Scientist: The target is an acetyltransferase from Bacillales, and the site spans helices, strands and loops on its surface. The binder is a 76-residue minibinder.

Target sequence: MDIFIEKLQKNDAVNLLQFELENRIFFEEMVPTRGDDYYTPEIFNERLAALLDEQIQGVSQFYLIKDRNQKVLGRINLVDFDEYQKVCHLGYRIGQEHTRKGIASKALALLLESLIDTTIRVIKAKTTTNNIASQKVLEKNGFEKVDTSDEQIEINKQKVNFIFYKWTKNF

Starting binder: LKEKVNLEEAIRVVEAAKGDEKALAKVLLQLIRNGQAEVLLAALRRIAETDPEFAQTIRDTTRAVYRLLEAFPGGQ

Here is the predicted structure of the unmutated complex.
């Protein structure tokens, strides 16, 4: 399956809201909720505008993962870029119908390739001990496990520990 | 906040966190997770009328809270 990563644009609003709403229950099994109001048009559009502003400011990069028909398969993002340390943080999610097809791993590989001409040197990521799929996607793409949190957190009524990963661009 | 709060209570708890970044982030996160983002926006508009610098701090902190949610590898 051919996939593409494309930067988030204002005209993605309807498709992205539909994607997030359709997959809400699935995503909230492994990641923290964004709250009920996120899925209303008023709040969603406010958040979208904030994301677009972050891209203009150079703080974050937000991508949609799309197929050749422009269907949104997922999201992949680099957020909170620190210009001094050249570090940012990875997030991604794949729609429930599109999981277990290598899409997350392929999208991450495409994203990392796009960083060759950028100043980003380090990408941090965190996942949880029960999210084996996320751990495998990170490790396949050259992220190295650097720590596991001593503290447990609760996601979807399950106690888990954070696992921290780091990717470093070749010198 | 375990319970939903009205607009006046939201304004009070947000203003009480002025000057304390961790307390502010905690209050804003709780409002968002409780489904009260509209109340947060209304409180922000009210605070902006008399304290635009703090209103900007609230906007920046809200963005930071949402960024934590965007920096999470999802369930596969």
């Amino acid at each position: 399956m051919d996939i593409f990563i494309e930067k988030l644009q204002k005209n993605d609003a309807v498709n992205l809201l539909q994607f997030e709403l359709e997959n809400r229950i699935f995503f909230e099994e492994m990641v923290p909720t964004r709250g009920d109001d996120y899925y209303t048009p008023e709040i969603f559009n406010e958040r979208l505008a904030a994301l677009l502003d972050e891209q203009i400011q150079g703080v974050s990069q937000f991508y949609l993962i799309k197929d050749r028909n422009q269907k949104v398969l997922g999201r992949i993002n680099l957020v909170d870029f620190d210009e001094y340390q050249k570090v940012c943080h990875l997030g991604y999610r794949i729609g429930q119908e599109h999981t277990r097809k290598g899409i997350a791993s392929k999208a991450l590989a495409l994203l990392l390739e796009s960083l060759i001409d950028t100043t980003i040197r380090v990408i941090k990521a965190k996942t949880t001990t029960n999210n084996i799929a996320s751990q495998k996607v990170l490790e396949k793409n050259g992220f190295e496990k650097v720590d596991t949190s001593d503290e447990q957190i609760e996601i979807n009524k399950q106690k888990v520990n954070f696992i921290f990963y780091k990717w470093t661009k070749n010198f | 906040l375990k319970e939903k709060v009205n607009l006046e209570e939201a304004i009070r708890v947000v203003e009480a966190a002025k000057g304390d970044e961790k307390a502010l982030a905690k209050v804003l996160l709780q409002l968002i997770r409780n489904g009260q983002a509209e109340v947060l926006l209304a409180a922000l508009r009210r605070i902006a009328e008399t304290d635009p610098e703090f209103a900007q701090t609230i906007r920046d902190t809200t963005r930071a809270v949402y960024r934590l949610l965007e920096a999470f590898p999802g369930g596969q």

Colleague: Every structure here, and every verdict on binding, is computed rather than measured. Each mutant is compared with the template, meaning the best design so far.

Scientist: Binder Arg63, in helix 4, forms a salt bridge with target Asp53. Does Arg63→Asn leave binding intact?

Colleague: Yes, and predicted binding improves greatly. Asn63 hydrogen-bonds to target Arg47, which probably suits a short, neutral neighbour better than another positive charge. This becomes the template.

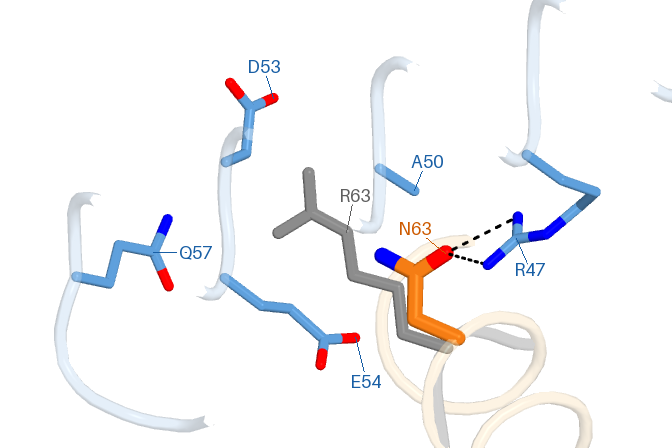
Arg63→Asn near target Arg47 and Asp53, with the old side chain gray, the new one orange and target residues blue. Only one of the repeated predictions is pictured each time, with dashes for its possible hydrogen bonds; a bond that most other predictions lack is treated as absent in the text.

Scientist: Binder Arg33, in helix 2, rests against target Thr33. Does Arg33→Gln retain, exceed or fall short of the template's binding?

Colleague: It exceeds it in the predictions, and is kept. Gln33 holds the contact and adds a hydrogen bond to the backbone of target Thr33, the likely source of the gain.

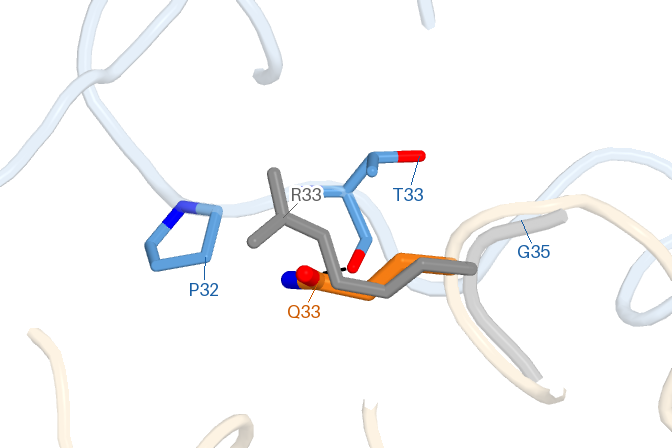
Arg33→Gln beside target Pro32 and Thr33.

Scientist: After Gln33→Glu alters that hydrogen-bonding side chain, does the binder bind more or less avidly?

Colleague: Less avidly, the model suggests, so Gln33 stays. Glutamate still touches target Thr33 but loses the bond, presumably because it lacks the amide's hydrogen donor.

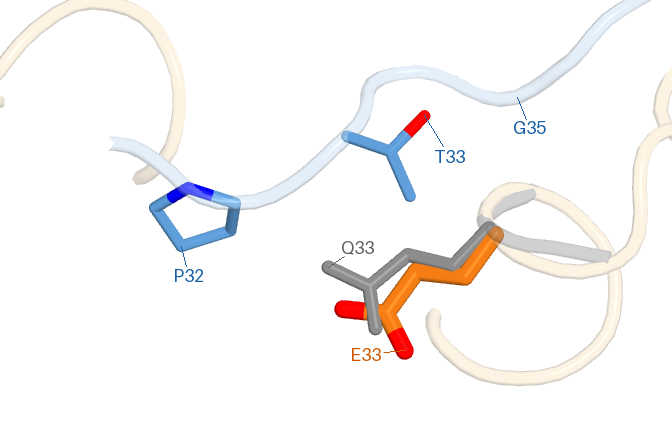
Gln33→Glu beside target Pro32 and Thr33.

Scientist: Binder Glu38, in helix 3, bonds through its backbone to target Asp37 and lies near target Glu42. Binder Glu70, in helix 4, pairs with target Arg34 and Arg75 and hydrogen-bonds to Asn77. Do Glu38→Leu and Glu70→Asp leave binding intact?

Colleague: Yes, they improve computed binding, and both carry forward. Leu38 keeps the backbone bond and nestles against target Asp37, Glu42 and Ile43, while Asp70 retains only the Arg34 bridge. Relief of charge repulsion may outweigh the lost bonds, but neither substitution is tested alone.

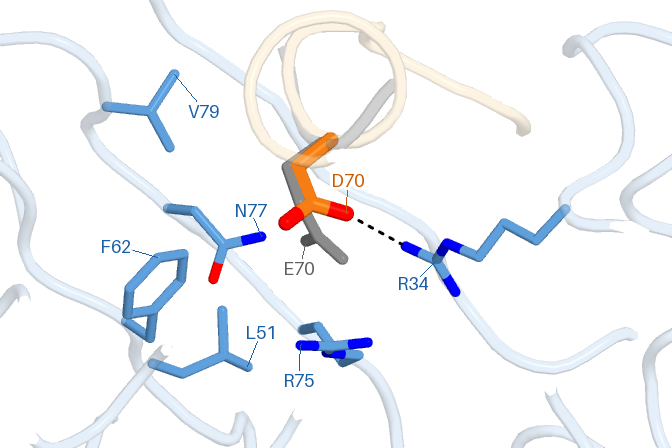
Glu70→Asp near target Arg34, Arg75 and Asn77.

Scientist: Binder Gly35, in a loop, grazes target Gly35, Asp36 and Asp37, and binder Leu38 has the contacts just described. Does Gly35→Asn with Leu38→Arg match, exceed or fall short of the template?

Colleague: It is predicted to fall far short and is dropped. Arg38 trades leucine's contacts for target Gly35, Asn35 meets target Glu154, and binder Gln33 leaves target Thr33. The binder seems to shift, and either substitution could be responsible.

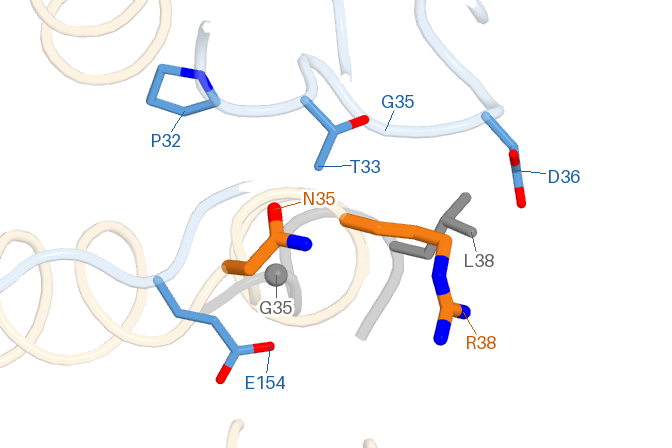
Leu38→Arg and Gly35→Asn near target Gly35 and Glu154, with the old binder laid onto the new pose.

Scientist: With Leu38→Phe alone, against target Asp37, Glu42 and Ile43, is binding more or less avid?

Colleague: Less avid, by prediction, so leucine stays. Phe38 keeps those contacts and adds target Thr40, while binder Gln76 loses a hydrogen bond to target Arg100. The local contacts don't explain the decline.

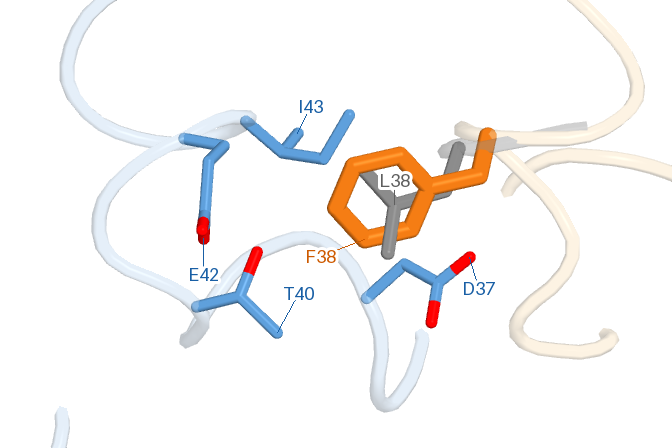
Leu38→Phe among target Asp37, Thr40, Glu42 and Ile43.

Scientist: Binder Ala37, in helix 3, touches target Ile43 and bonds through its backbone to target Asp37. Does binding survive Ala37→Phe unharmed?

Colleague: No, modelled binding suffers badly, and alanine stays. Phe37 keeps both partners, but binder Leu38 loses its packing against target Asp37 and Glu42, and binder Ile32 leaves target Arg34. The ring probably crowds a close fit.

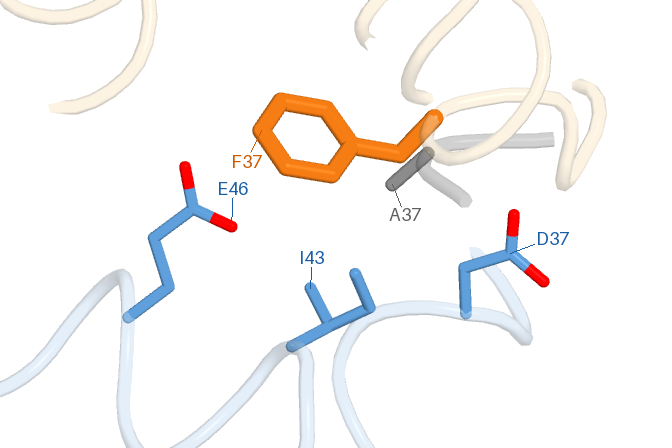
Ala37→Phe beside target Asp37 and Ile43.

Scientist: Binder Pro73, in the C-terminal loop, lies against target Tyr92 and Leu138, with a backbone bond to Asn131. Does Pro73→Ala retain, exceed or fall short of the template's binding?

Colleague: It retains it, as computed, and is not adopted. Ala73 keeps the packing, and its backbone bonds to target Lys126, Thr127 and Ser134, so the proline ring appears dispensable.

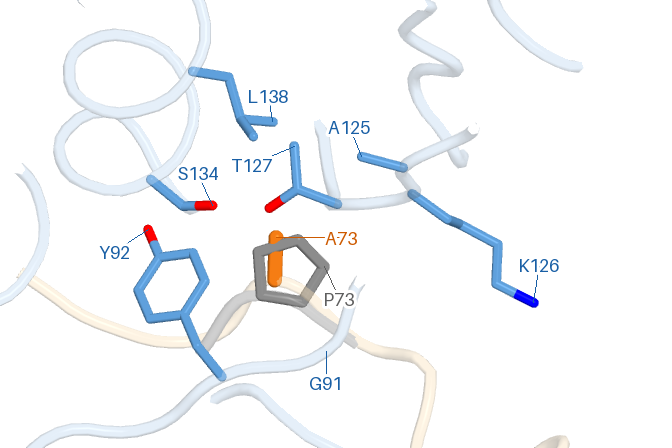
Pro73→Ala near target Tyr92, Lys126 and Leu138.

Scientist: In binder helix 4, Arg67 bridges to target Glu54 and Asp80, and Leu69 touches target Pro32 and Arg34. Binder Gly74 shares a backbone hydrogen bond with target Tyr92. After Arg67→Gln, Leu69→Glu and Gly74→Trp, is binding more or less avid?

Colleague: Far less avid, the prediction suggests, and the template stands. No reliable pose emerges, so new contacts are unknown. Lost salt bridges, charge at a packing position or bulk in the loop could each contribute.

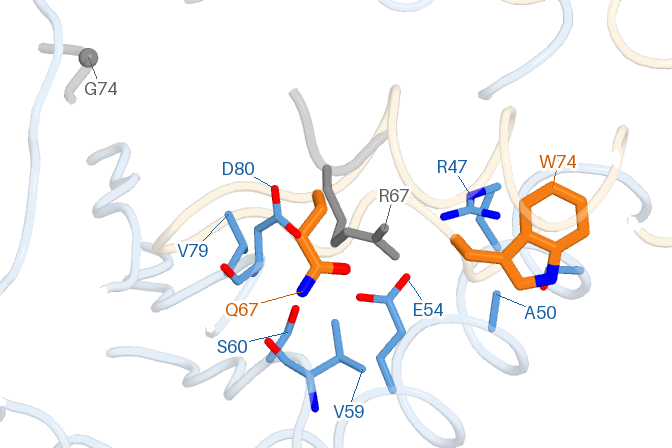
Arg67→Gln and Gly74→Trp laid onto the earlier design's pose, with target Glu54 and Asp80 drawn.

Scientist: Binder Leu44, in helix 3, and Arg59, in helix 4, have no lasting target contact, while Leu68 just brushes target Lys126. Do Leu44→Arg, Arg59→Lys and Leu68→Glu leave binding intact?

Colleague: Yes, and predicted binding improves, making this the template. Arg44 forms a salt bridge with target Glu46, as does Glu68 with target Lys126, while Lys59 stays unengaged. Complementary charge plausibly helps, though the gain belongs to the set.

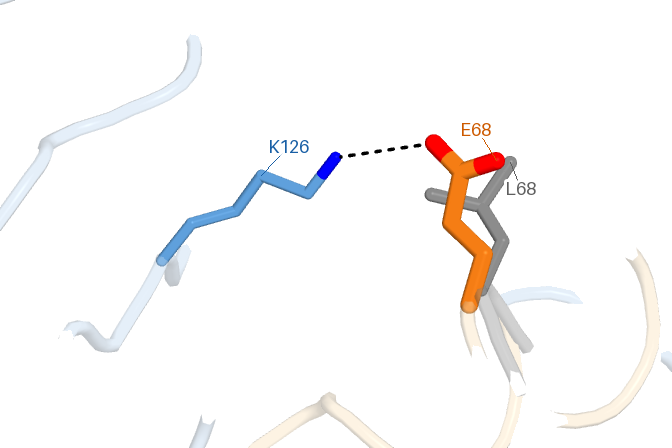
Leu68→Glu beside target Lys126.

Scientist: Binder Ile32, in helix 2, leans on target Arg34, and binder Arg44 has that bridge. Does Ile32→Gln with Arg44→Gly match, exceed or trail the template?

Colleague: It trails in the predictions and is set aside. Gln32 only skims target Arg34, and Gly44 loses the bridge. Either loss could matter, as could glycine's tendency to loosen helices.

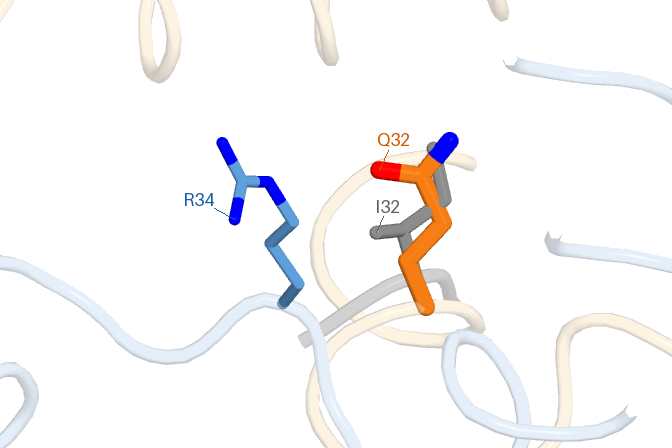
Ile32→Gln beside target Arg34.

Scientist: Binder Leu69 sits against target Pro32 and Arg34. After Leu69→Trp, does the binder hold on more or less avidly?

Colleague: Apparently neither; computed binding looks unchanged, and leucine stays. Trp69 adds hydrogen bonds to target Pro32 and Arg93, while binder Asp70 swaps its bridge to target Arg34 for one to Arg75. Gains and losses may cancel.

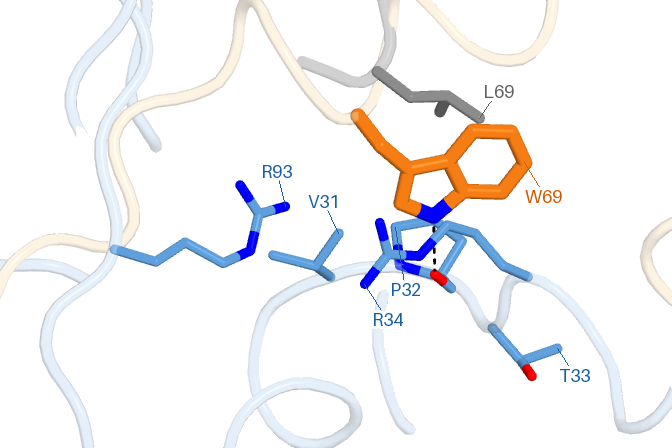
Leu69→Trp near target Pro32, Arg34 and Arg93.

Scientist: Binder Glu68 pairs with target Lys126. Does Glu68→Gln leave binding intact?

Colleague: Yes, essentially untouched in the model, though the template keeps glutamate. Gln68 has no steady partner, suggesting that this salt bridge contributes little.

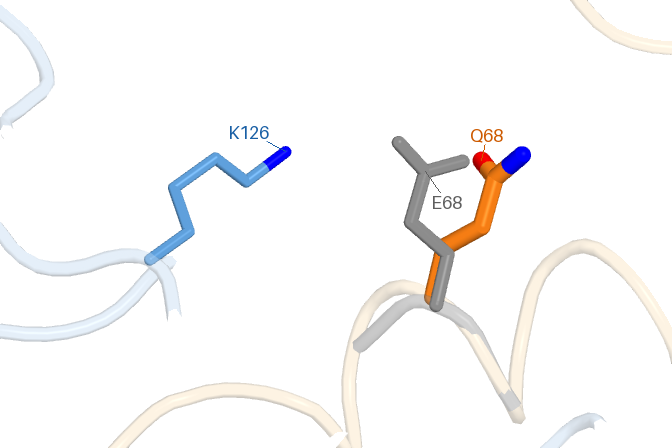
Glu68→Gln beside target Lys126.

Scientist: Binder Phe72, in the terminal loop, contacts target Val31, Pro32, Lys126 and Phe162 and pairs backbones with Tyr92. Does Phe72→Tyr retain, exceed or fall short of the template's binding?

Colleague: It is predicted to retain it, and is not carried forward. Tyr72 makes the same contacts, so there seems to be room for a hydroxyl but no reward.

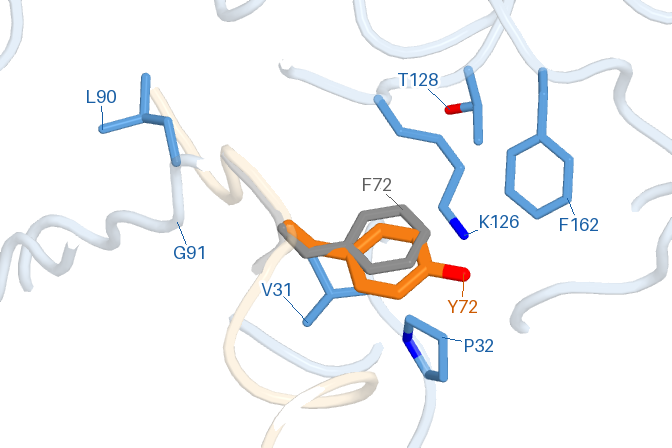
Phe72→Tyr among target Val31, Pro32, Lys126 and Phe162.

Scientist: Binder Leu41, in helix 3, touches target Glu42 and Ile43. Is binding more or less avid after Leu41→Asn?

Colleague: Neither, by prediction, so leucine remains. Asn41 hydrogen-bonds to target Glu46, perhaps offsetting the lost packing.

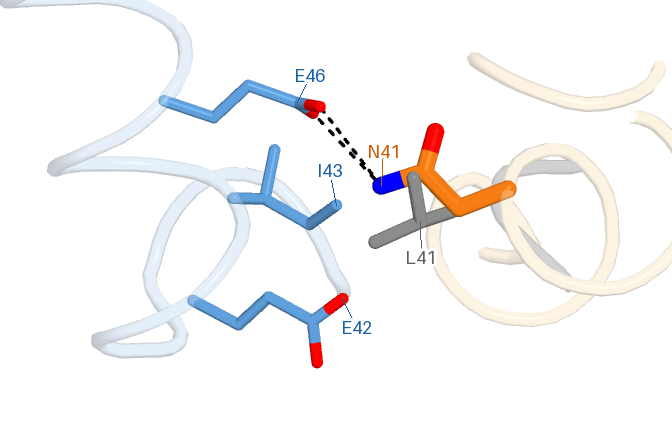
Leu41→Asn near target Glu42, Ile43 and Glu46.

Scientist: Binder Leu1 has no steady target contact, and Phe72 sits by target Val31 and Phe162. Do Leu1→Met and Phe72→Tyr leave binding intact?

Colleague: Yes, modelled binding is essentially the same, and neither is kept. Met1 stays unengaged and Tyr72 repeats phenylalanine's contacts, which probably explains the tie.

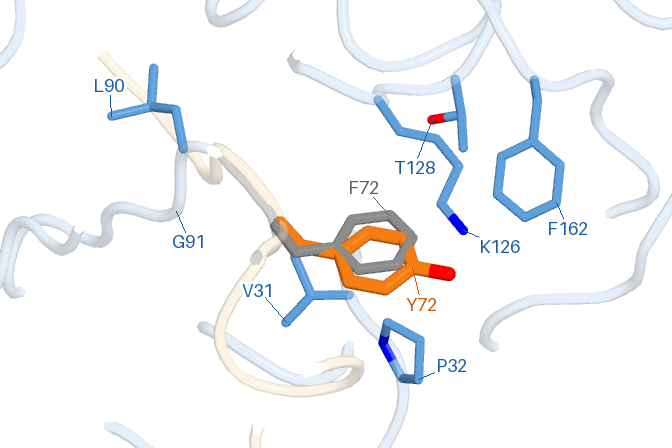
Phe72→Tyr, from the double mutant, near target Val31 and Phe162.

Scientist: Binder Ala71, just past helix 4, touches target His89. Does Ala71→Arg match, exceed or fall short of the template?

Colleague: It matches it in the predictions, so alanine stays. Arg71 also reaches target Val79 and bridges to Asp80. That may add little because binder Arg67 already pairs with that aspartate.

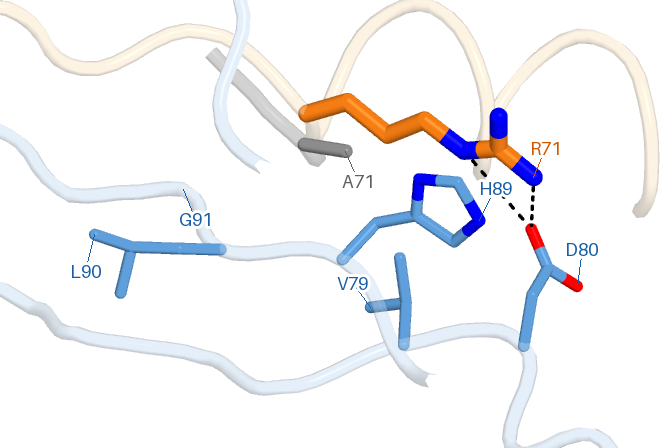
Ala71→Arg near target Val79, Asp80 and His89.

Scientist: Binder Gly35 skims target Asp36, binder Leu38 contacts target Asp37, Thr40, Glu42 and Ile43, and binder Phe72 lies by target Phe162. After Gly35→Ser, Leu38→Tyr and Phe72→Tyr, is binding more or less avid?

Colleague: Less avid, as computed, so none is kept. Ser35 and Tyr38 hydrogen-bond to target Asp36 and Thr40 respectively, but binder Leu41 loses its packing. Tyr72 keeps its contacts and is neutral alone, which points toward the other substitutions.

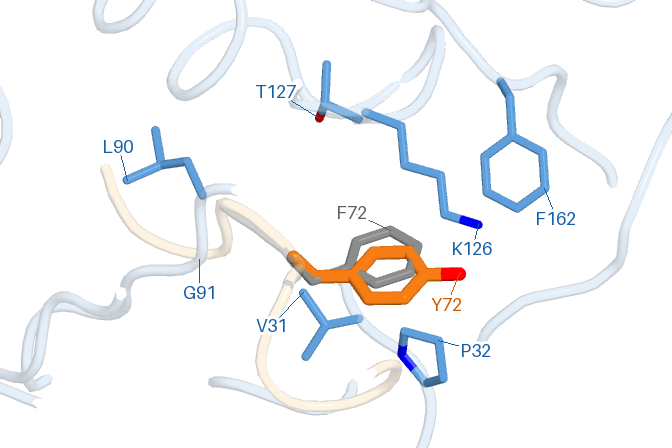
Phe72→Tyr, from the triple mutant, near target Val31 and Phe162.

Scientist: Which design is best overall?

Colleague: The one carrying Arg33→Gln, Glu38→Leu, Leu44→Arg, Arg59→Lys, Arg63→Asn, Leu68→Glu and Glu70→Asp, which is predicted to bind far better than the start.

Its sequence: LKEKVNLEEAIRVVEAAKGDEKALAKVLLQLIQNGQALVLLAARRRIAETDPEFAQTIKDTTNAVYRELDAFPGGQ

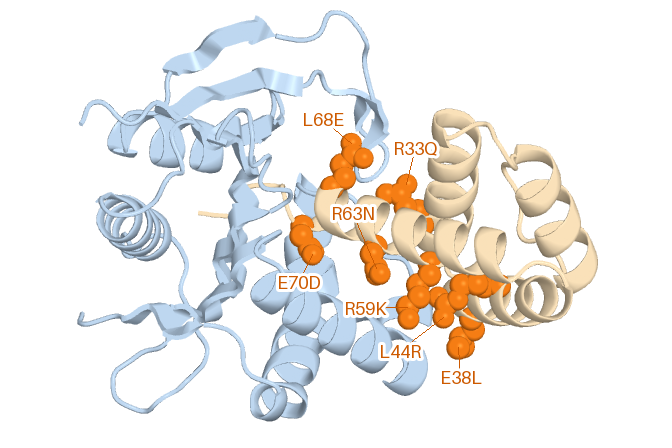
The final complex, with the target pale blue, the binder pale orange and side chains that differ from the start as orange spheres.

Scientist: What does this target want from a binder?

Colleague: The predictions most clearly favor neutral amides at binder positions 63 and 33, bonding to target Arg47 and Thr33. Against target Asp37 and Ile43, they favor a small residue at 37 and leucine at 38. With less certainty, since these change only in combinations, they favor binder Ile32 and Asp70 at target Arg34, and binder Arg44 opposite target Glu46.

The modelled interface also uses binder Arg67 against target Glu54 and Asp80, a hydrophobic residue at 69, an aromatic at 72, and backbone bonds from the terminal loop to target Tyr92. Binder positions 41, 68, 71 and 73 tolerate the single substitutions tried.

The predictions disfavor aromatic bulk at 37 or 38, glutamate or arginine at 33, Asn35 together with Arg38, and the combination of Gln67, Glu69 and Trp74. Extra contacts alone do not reliably improve predicted binding.